# A minibinder against a flavodoxin-like protein from Entomospira

The target, a flavodoxin-like domain-containing protein from Entomospira, is modelled with this sequence: MNACVIYNSKTGNTKKIAYSIAKSVNIEAYAVQDVIDLSKVDILFLGDGNYAGNCSSAMQHFIENTLKEISVKHIVIFGTYGGLTNAMQKMRRRLQDLNLPIVPEEFGTKGRAWVFINMFHPNKDALHEADLFAKSIITAYTK

The starting design is an 81-residue minibinder: MPRRAILTIEFGAGERTVSQILHLDDPDLSDAERLERIERMVRAYRELGYTVRKYELDFDPDAQELKELVRRRLDAIRAAQ

Predicted complex (target, then binder):
């Protein structure tokens, strides 16, 4: 099984999540600007932060120009955000519009659907949550 | 505009809890496939020692039939734990 993590991170928060995912399932993590020579990936974890309600321009460019040339079976998005944001939804929509194989599962440090309650995610255990998320994805999408 | 159907599940193991998001609004999925994705997520977490504690359904009003199907399935899963 061939899997990797591709992320963009300005403040380091998304990078920490990306590294937790990568360590959890023993795969490599690459910053989006450093991706080279990827042709086939079974599971791609793809993550960004919030840039005025969108993913970064670097991630947008990667999705629209580079990712379509990679044979990917499953794309799993993750991100860091506080409060209600459109960034993850816009990233998901962009992947869907390009008919890329995005899976229903998603990781965020705060989910849009339950941000109001805020009792569903202990903020200081985000790295542990990312670890469990990564393991659950590998279990769900490998045989 | 895409129809909203977002499921959030809180899994627990002892004092630890984690939350997972599952997007069920892909129009190319059948309801049977949506339920299978839920079952698959639950199995993956169960193998890690986590069971379903709570869930939240953020569904548009025109997705009421799907919302009820998902609610029934999660209630059955939780009751069987």
């Amino acid at each position: 099984m061939n899997a990797c993590v591709i992320y963009n991170s300005k403040t380091g928060n998304t990078k920490k999540i990306a590294y937790s995912i990568a360590k959890s399932v023993n795969i490599e993590a690459y910053a989006v600007q450093d991706v080279i020579d990827l042709s086939k990936v079974d599971i791609l974890f793809l993550g960004d932060g919030n840039y005025a309600g969108n993913c970064s321009s670097a991630m947008q460019h990667f999705i629209e120009n580079t990712l379509k040339e990679i044979s990917v079976k499953h794309i799993v998005i993750f991100g860091t955000y506080g409060g209600l944001t459109n960034a993850m939804q816009k990233m998901r929509r962009r992947l869907q519009d390009l008919n890329l194989p995005i899976v229903p599962e998603e990781f965020g440090t705060k989910g849009r659907a339950w941000v109001f309650i805020n009792m569903f995610h202990p903020n200081k255990d985000a790295l542990h949550e990312a670890d469990l998320f990564a393991k659950s994805i590998i279990t769900a999408y490998t045989k | 505009m895409p129809r909203r159907a977002i499921l959030t599940i809180e899994f627990g193991a002892g004092e630890r809890t984690v939350s997972q998001i599952l997007h069920l609004d892909d129009p190319d999925l059948s309801d049977a496939e949506r339920l299978e994705r839920i079952e698959r997520m639950v199995r993956a977490y169960r193998e890690l020692g986590y069971t379903v504690r709570k869930y939240e359904l953020d569904f548009d009003p025109d997705a009421q039939e799907l919302k009820e199907l998902v609610r029934r399935r999660l209630d059955a899963i939780r009751a069987a734990q």

The site has two adjoining parts. One is a target loop that includes Pro104, Glu105 and Glu106, with Arg92 nearby. The other is a target helix that presents Glu129, Leu132, Phe133, Lys135, Ser136, Thr139 and Ala140. The binder lays its second strand along the loop, making backbone hydrogen bonds, and rests its first helix mainly against the target helix.

All structures and binding outcomes here come from computational prediction, and none has been measured. Each mutant carries one change and is compared with the template, meaning the best design up to that point.

## The strand edge and the surrounding scaffold

The first change is H23D, on the binder's second strand. His23 lies against the target's Arg92, Pro104 and Glu106, shares a backbone hydrogen bond with Pro104 and also hydrogen-bonds to Glu106. Set against the template, the mutant is predicted to be a far weaker binder. The model finds no reliable placement for it. Aspartate might suit Arg92, but it probably brings a negative charge close to Glu106 while giving up the ring's packing surface. The starting design remains the template.

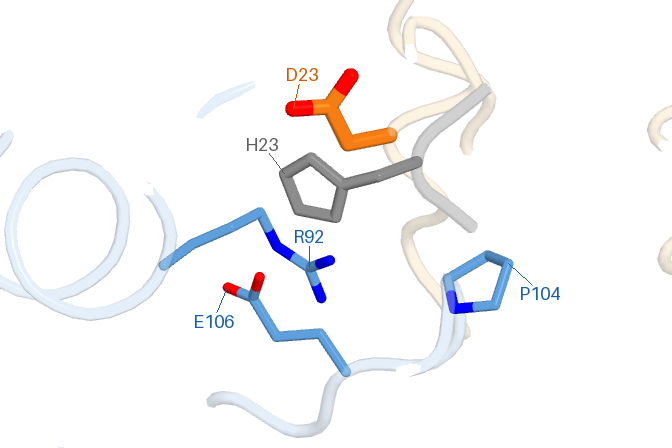
H23D is overlaid on the template's pose, with the old side chain in gray, the new one in orange and the target's Arg92, Pro104 and Glu106 in blue. Throughout, dashed lines are the polar contacts of just the one model drawn; only those that persist from model to model count as bonds in the text.

D28S changes a binder loop residue that has no lasting contact with the target. With this change, the modelled complex seems more tightly bound. Ser28 also stays off the target, while binder Leu22 eases away from Pro104 and Glu105, and His23 stops packing against Pro104. These contacts do not explain the gain, which may come indirectly from altering the loop or removing a negative charge. D28S is carried forward in the new template.

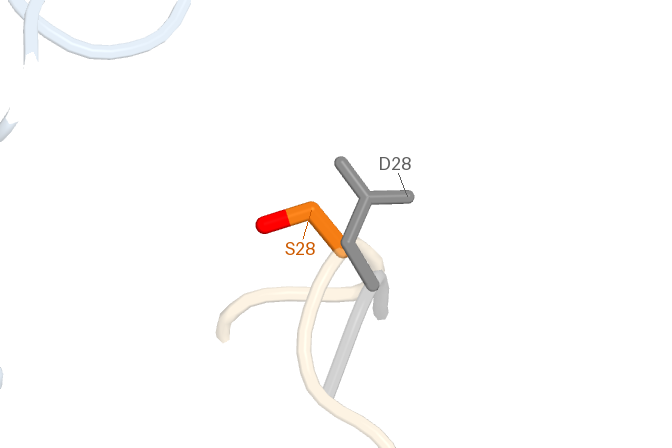
D28S is shown in close-up, with no target residue near enough to be drawn.

The binder is next altered by H23D again, now alongside Ser28. Here His23 sits against target Arg92 and Glu106 and retains its hydrogen bonds to Glu106 and the Pro104 backbone. The predicted grip on the target is greatly loosened. Once more the model cannot place the binder with confidence. Seeing this in both backgrounds suggests a local cause, most likely a carboxylate where Glu106 prefers a hydrogen-bond donor. His23 stays.

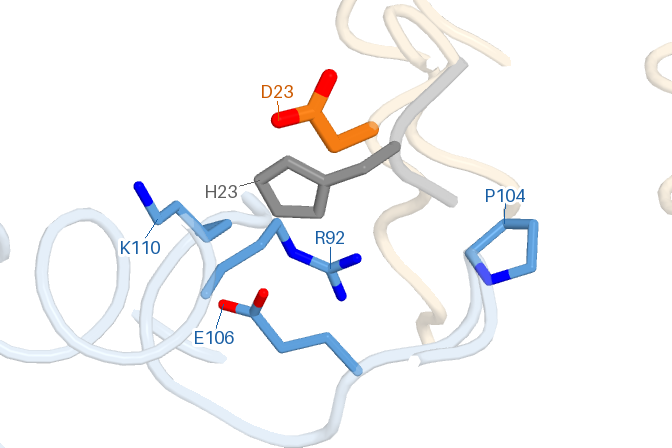
H23D is overlaid on the template's pose beside target Arg92, Pro104, Glu106 and Lys110.

A5R puts a long, positive side chain on the binder's first strand, where Ala5 makes no sustained target contact. Predicted binding is essentially unaffected. Arg5 does not engage the target either. A hydrogen bond appears elsewhere, from binder Asp25 to target Gln96, but brings no evident benefit, and the change is not adopted.

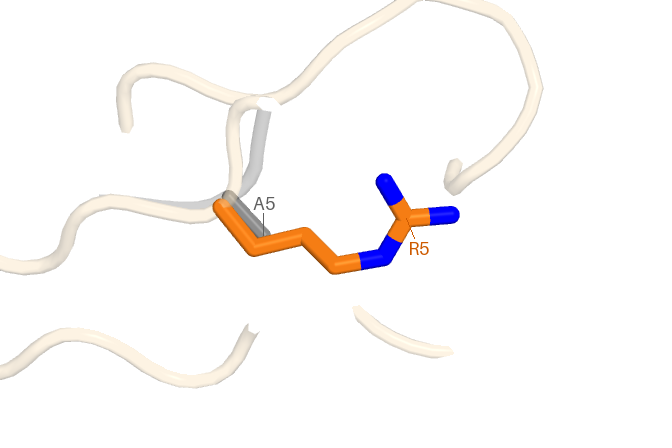
A5R is shown in close-up, with no target residue within drawing range.

E56D shortens an acidic side chain on the binder's third strand, where Glu56 has no stable partner on the target. The mutant's computed affinity roughly matches the template's. Asp56 likewise finds no partner. Keeping the charge and trimming the reach presumably matters little for a residue that is not engaged, and the template keeps Glu56.

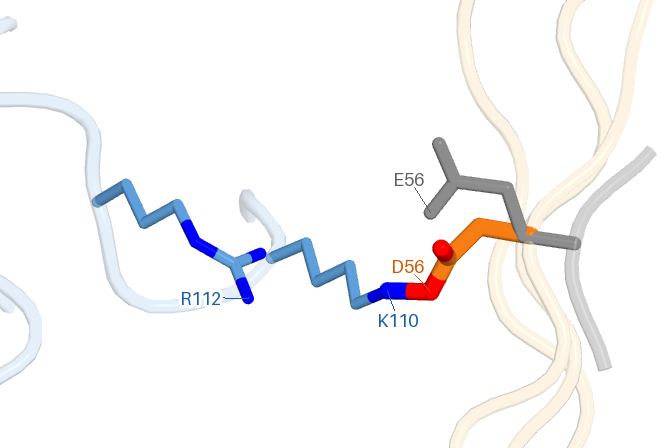
E56D is shown with target Lys110 and Arg112.

T17S removes a methyl group from a residue on the binder's second strand that only grazes target Glu129. The mutant is predicted to be about on par with the template. Ser17 keeps both the hydroxyl and the glancing contact, so the methyl appears to add little to the interface. Thr17 is retained.

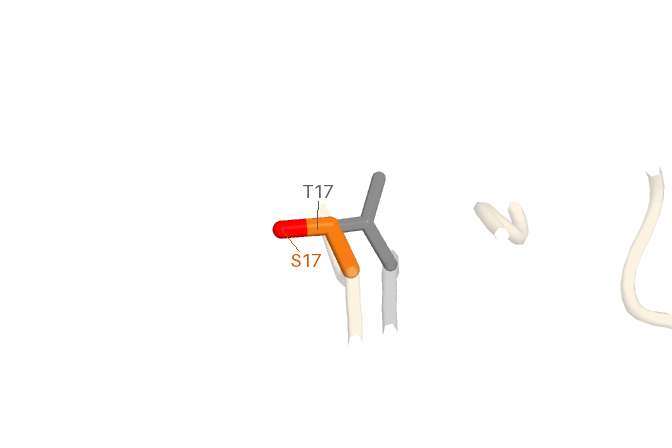
T17S is shown in close-up, without any target residue close enough to include.

## Where the binder's helix and strand meet the target

Y45K replaces an aromatic residue on the binder's first helix, where Tyr45 rests against target Ser136. Relative to the template, this mutant is expected to be a much weaker binder. No dependable bound arrangement emerges. The neighboring target surface includes the hydrophobic Leu132 and Phe133, and a flexible, charged side chain probably covers it poorly compared with a broad ring. Tyr45 stays.

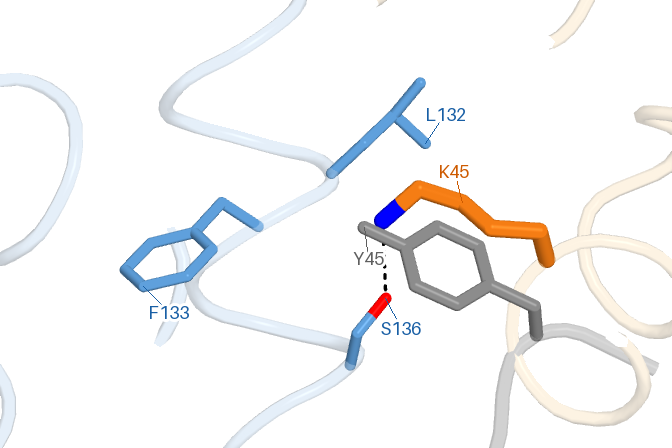
Y45K is shown with target Leu132, Phe133 and Ser136.

L22K changes a residue on the binder's second strand that, in this template, only brushes target Pro104 and Glu105. With lysine here, the predicted complex seems far more loosely bound. The model does not settle on a position for the binder, despite the possible attraction between lysine and Glu105. Such light contacts hardly account for the size of the loss. Leucine may help hold the binder's strand against its own helix, a job that a charged residue would do badly. Leu22 is kept.

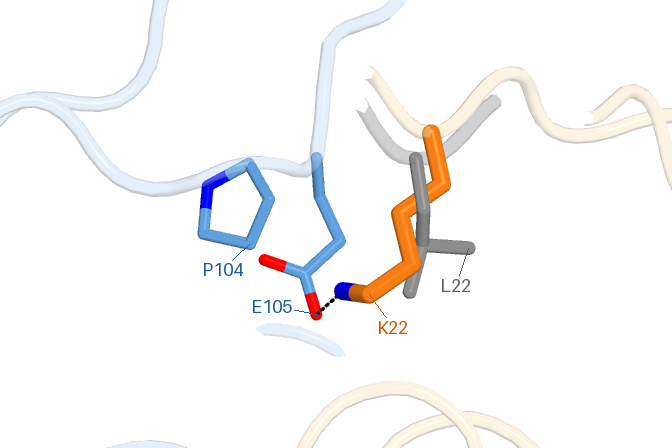
L22K is shown with target Pro104 and Glu105.

The binder is then altered by Q20Y, on the same strand. Gln20 links both parts of the site, lying against target Glu105 and Phe133 and hydrogen-bonding to the backbone of Glu106. The modelled grip is sharply loosened. The mutant's placement is too uncertain to yield contacts. A ring might look attractive beside Phe133, but tyrosine probably cannot reproduce the amide's bond to the target backbone, and its bulk may add to the difficulty. The template is unchanged.

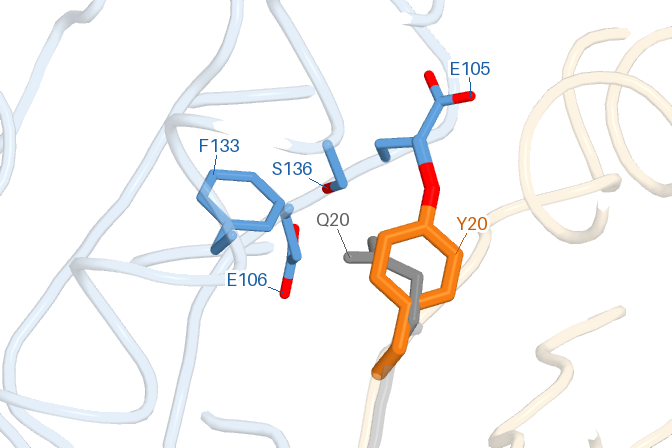
Q20Y is shown with target Glu105, Glu106, Phe133 and Ser136.

## The helix face opposite Thr139 and Ala140

E47W places a large aromatic group on the binder's first helix, where Glu47 makes only marginal contact with target Thr139. Predicted binding suffers. Trp47 does settle against Thr139, and binder Leu22 regains its packing with Pro104 and Glu105, so the contacts do not explain the decline. One possibility is that this edge of the site offers too little nonpolar surface to bury an indole ring. The change is dropped.

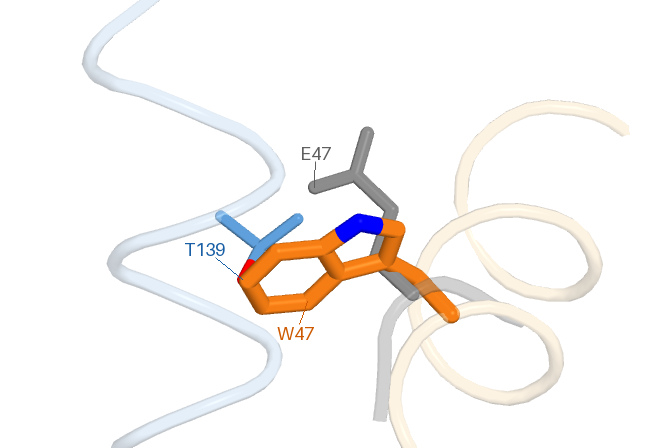
E47W is shown with target Thr139.

R40F changes another residue on that binder helix, Arg40, which leans on target Ala140. Computed affinity decreases relative to the template. Phe40 only skims Ala140, although Leu22 again moves closer to Pro104 and Glu105. The long, flexible arginine may follow the end of the target helix better than a rigid ring can, and its charge is better suited to a partly exposed position. Arg40 remains.

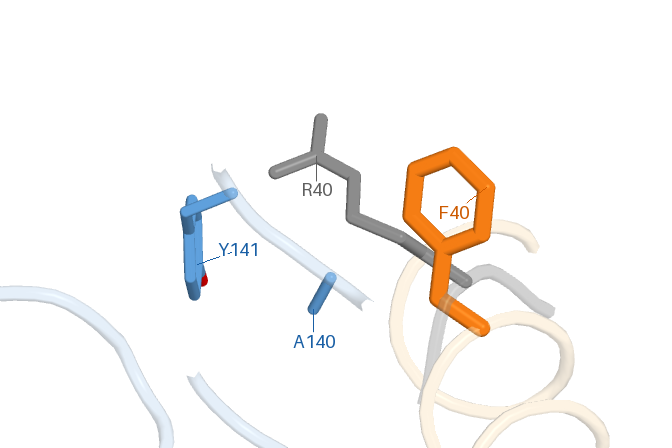
R40F is shown with target Ala140 and Tyr141.

A44K lengthens the side chain one helical turn further along, where binder Ala44 nestles against target Ser136 and Thr139. The prediction is for a far poorer binder than the template. The model gives no trustworthy docking for it. Alanine lets the two helices approach closely, and lysine most likely has no room between them, either for its length or for the water its charge needs. Ala44 is kept.

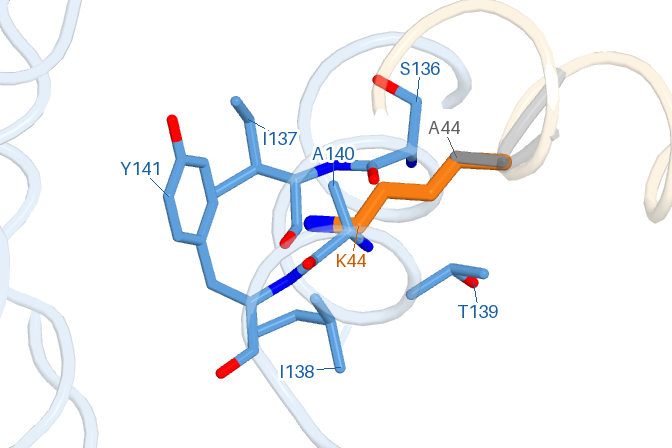
A44K is overlaid on the template's pose against the target stretch from Ser136 to Tyr141.

## The second strand and the far end of the first helix

I21P changes the binder's second strand at a residue whose backbone hydrogen-bonds to the backbone of target Glu106. Set against the template, the mutant is predicted to be a far stronger binder. Pro21, which has no backbone NH to donate, loses that bond and only lightly meets Pro104, Glu105 and Glu106. Elsewhere, binder Glu47 now lies against Thr139 and forms a salt bridge with Lys143, while binder Arg16 gives up its hydrogen bond to target His128.

The local contacts do not explain so large a gain. Proline restricts the backbone and may hold this strand in a shape that seats the rest of the binder better. I21P joins D28S in the new template.

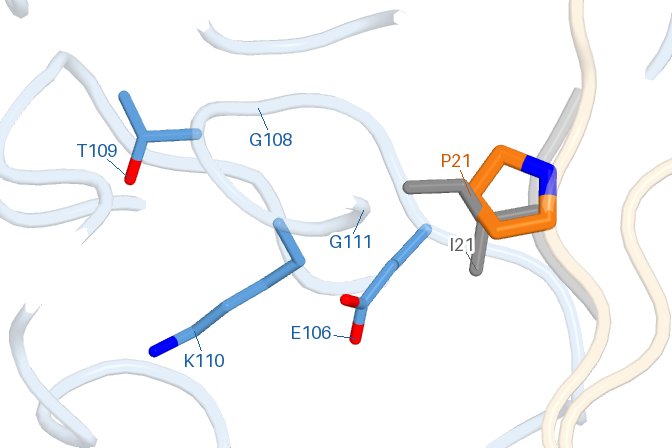
I21P is shown with target Glu106 and the stretch from Gly108 to Gly111.

Y45D returns to the binder's first helix, where Tyr45 now lies against target Leu132 as well as Ser136. With aspartate here, the modelled complex seems more loosely bound. Asp45 hydrogen-bonds to Ser136 but leaves Leu132. Along the binder's strand, Pro21 gains packing with Glu106, and Leu22 and His23 with Pro104, while Gln20 loses its contacts with Glu105, Phe133 and the Glu106 backbone. Since both charges fare worse at position 45, the likely requirement is the large, uncharged ring, which may also support Gln20. Tyr45 stays.

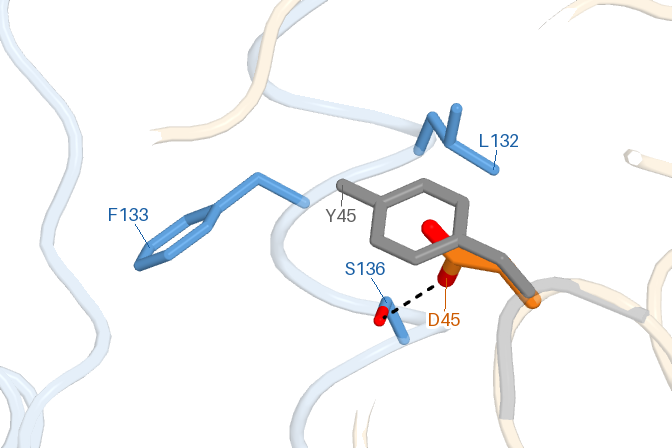
Y45D is shown with target Leu132, Phe133 and Ser136.

The binder is altered next by E47A, removing the side chain that rests on target Thr139 and pairs with Lys143. Its predicted grip is kept about as it was. Ala47 cannot form the salt bridge and scarcely reaches Thr139. This ion pair therefore seems to contribute little, perhaps because water competes for it, and it is unlikely to be the source of the gain from I21P. The template keeps Glu47.

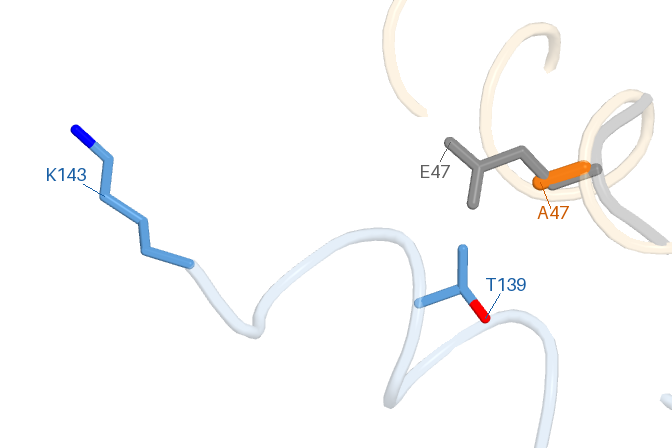
E47A is shown with target Thr139 and Lys143.

L48Y enlarges the adjacent binder residue, Leu48, which fits against target Leu132, Lys135 and Ser136. Computed binding suffers. Tyr48 keeps Leu132 and Lys135 and adds a hydrogen bond to Thr139, but loses Ser136, and binder Arg40 loses its contact with Tyr141. The longer, flatter side chain may disturb the fit between the helices by more than its hydrogen bond repays. Leu48 is retained.

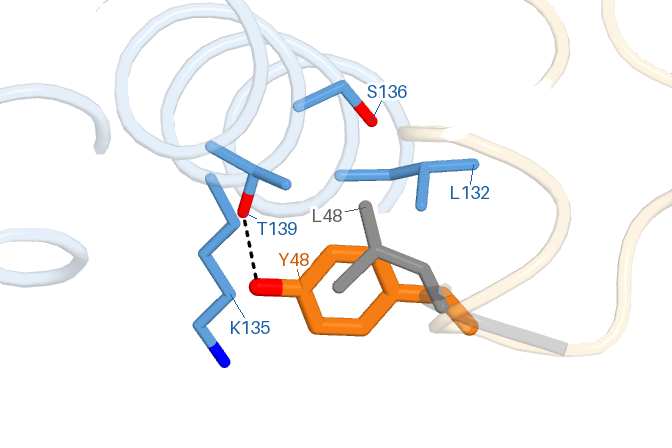
L48Y is shown with target Leu132, Lys135, Ser136 and Thr139.

Q20I puts a branched, nonpolar residue in place of binder Gln20, which contacts target Glu105 and Phe133 and hydrogen-bonds to the Glu106 backbone. Predicted affinity falls far below the template's. Ile20 keeps only Phe133. Binder Pro21 moves against Glu106, but Val18 and Tyr45 lose Leu132, and Glu47 loses Thr139. Together with Q20Y, this suggests that the glutamine amide helps align the binder across the whole site, and that hydrophobic contact with Phe133 cannot replace it. Gln20 stays.

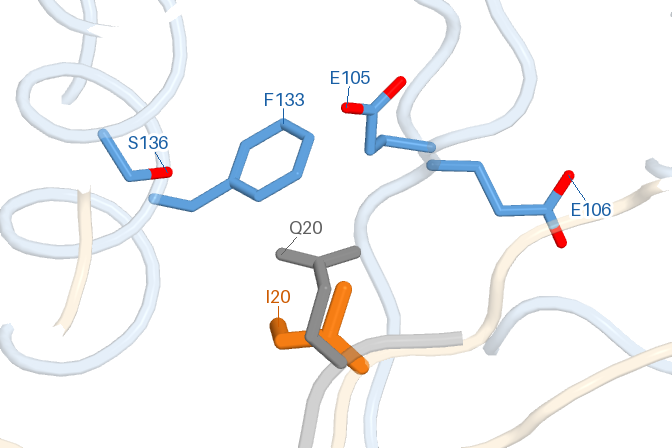
Q20I is shown with target Glu105, Glu106, Phe133 and Ser136.

## The interface as a whole

The best design carries D28S and I21P. It is predicted to bind far better than the starting design, and its interface is modelled with confidence.

Its sequence is: MPRRAILTIEFGAGERTVSQPLHLDDPSLSDAERLERIERMVRAYRELGYTVRKYELDFDPDAQELKELVRRRLDAIRAAQ

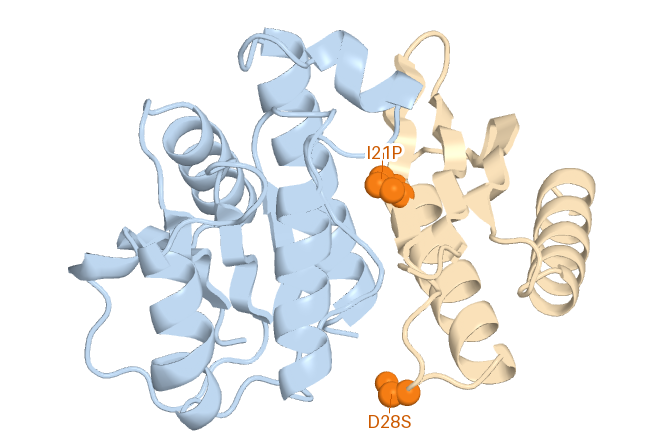
The whole final complex is shown with the target in pale blue, the binder in pale orange and the side chains that differ from the start as orange spheres.

Along the target loop, the predictions favor a binder strand with well-placed polar groups. Position 20 calls for glutamine, whose amide reaches the Glu106 backbone, over tyrosine or isoleucine. Position 23 favors histidine, bonded to Glu106 and the Pro104 backbone, over aspartate. Between them, the model prefers proline at 21, even at the cost of a backbone hydrogen bond, and leucine over lysine at 22. Serine at 28 also helps, apparently indirectly.

Against the target helix, the predictions favor a close, largely uncharged fit: a small alanine at 44 facing Ser136, Thr139 and Ala140, an aromatic tyrosine at 45 over Leu132 and Ser136, and leucine at 48 beside Leu132 and Lys135. Binder Val18 and Tyr50 also cover Leu132, though neither is varied here. At the rim, arginine is preferred to phenylalanine at 40, while 47 accepts glutamate or alanine. The changes tried at 5, 17 and 56 make little predicted difference.

The predictions argue against putting charges at 22, 44 or 45, an acid at 23, or new aromatic bulk at 20, 40, 47 or 48. They favor preserving the fit of strand and helix together over adding an isolated hydrogen bond or salt bridge.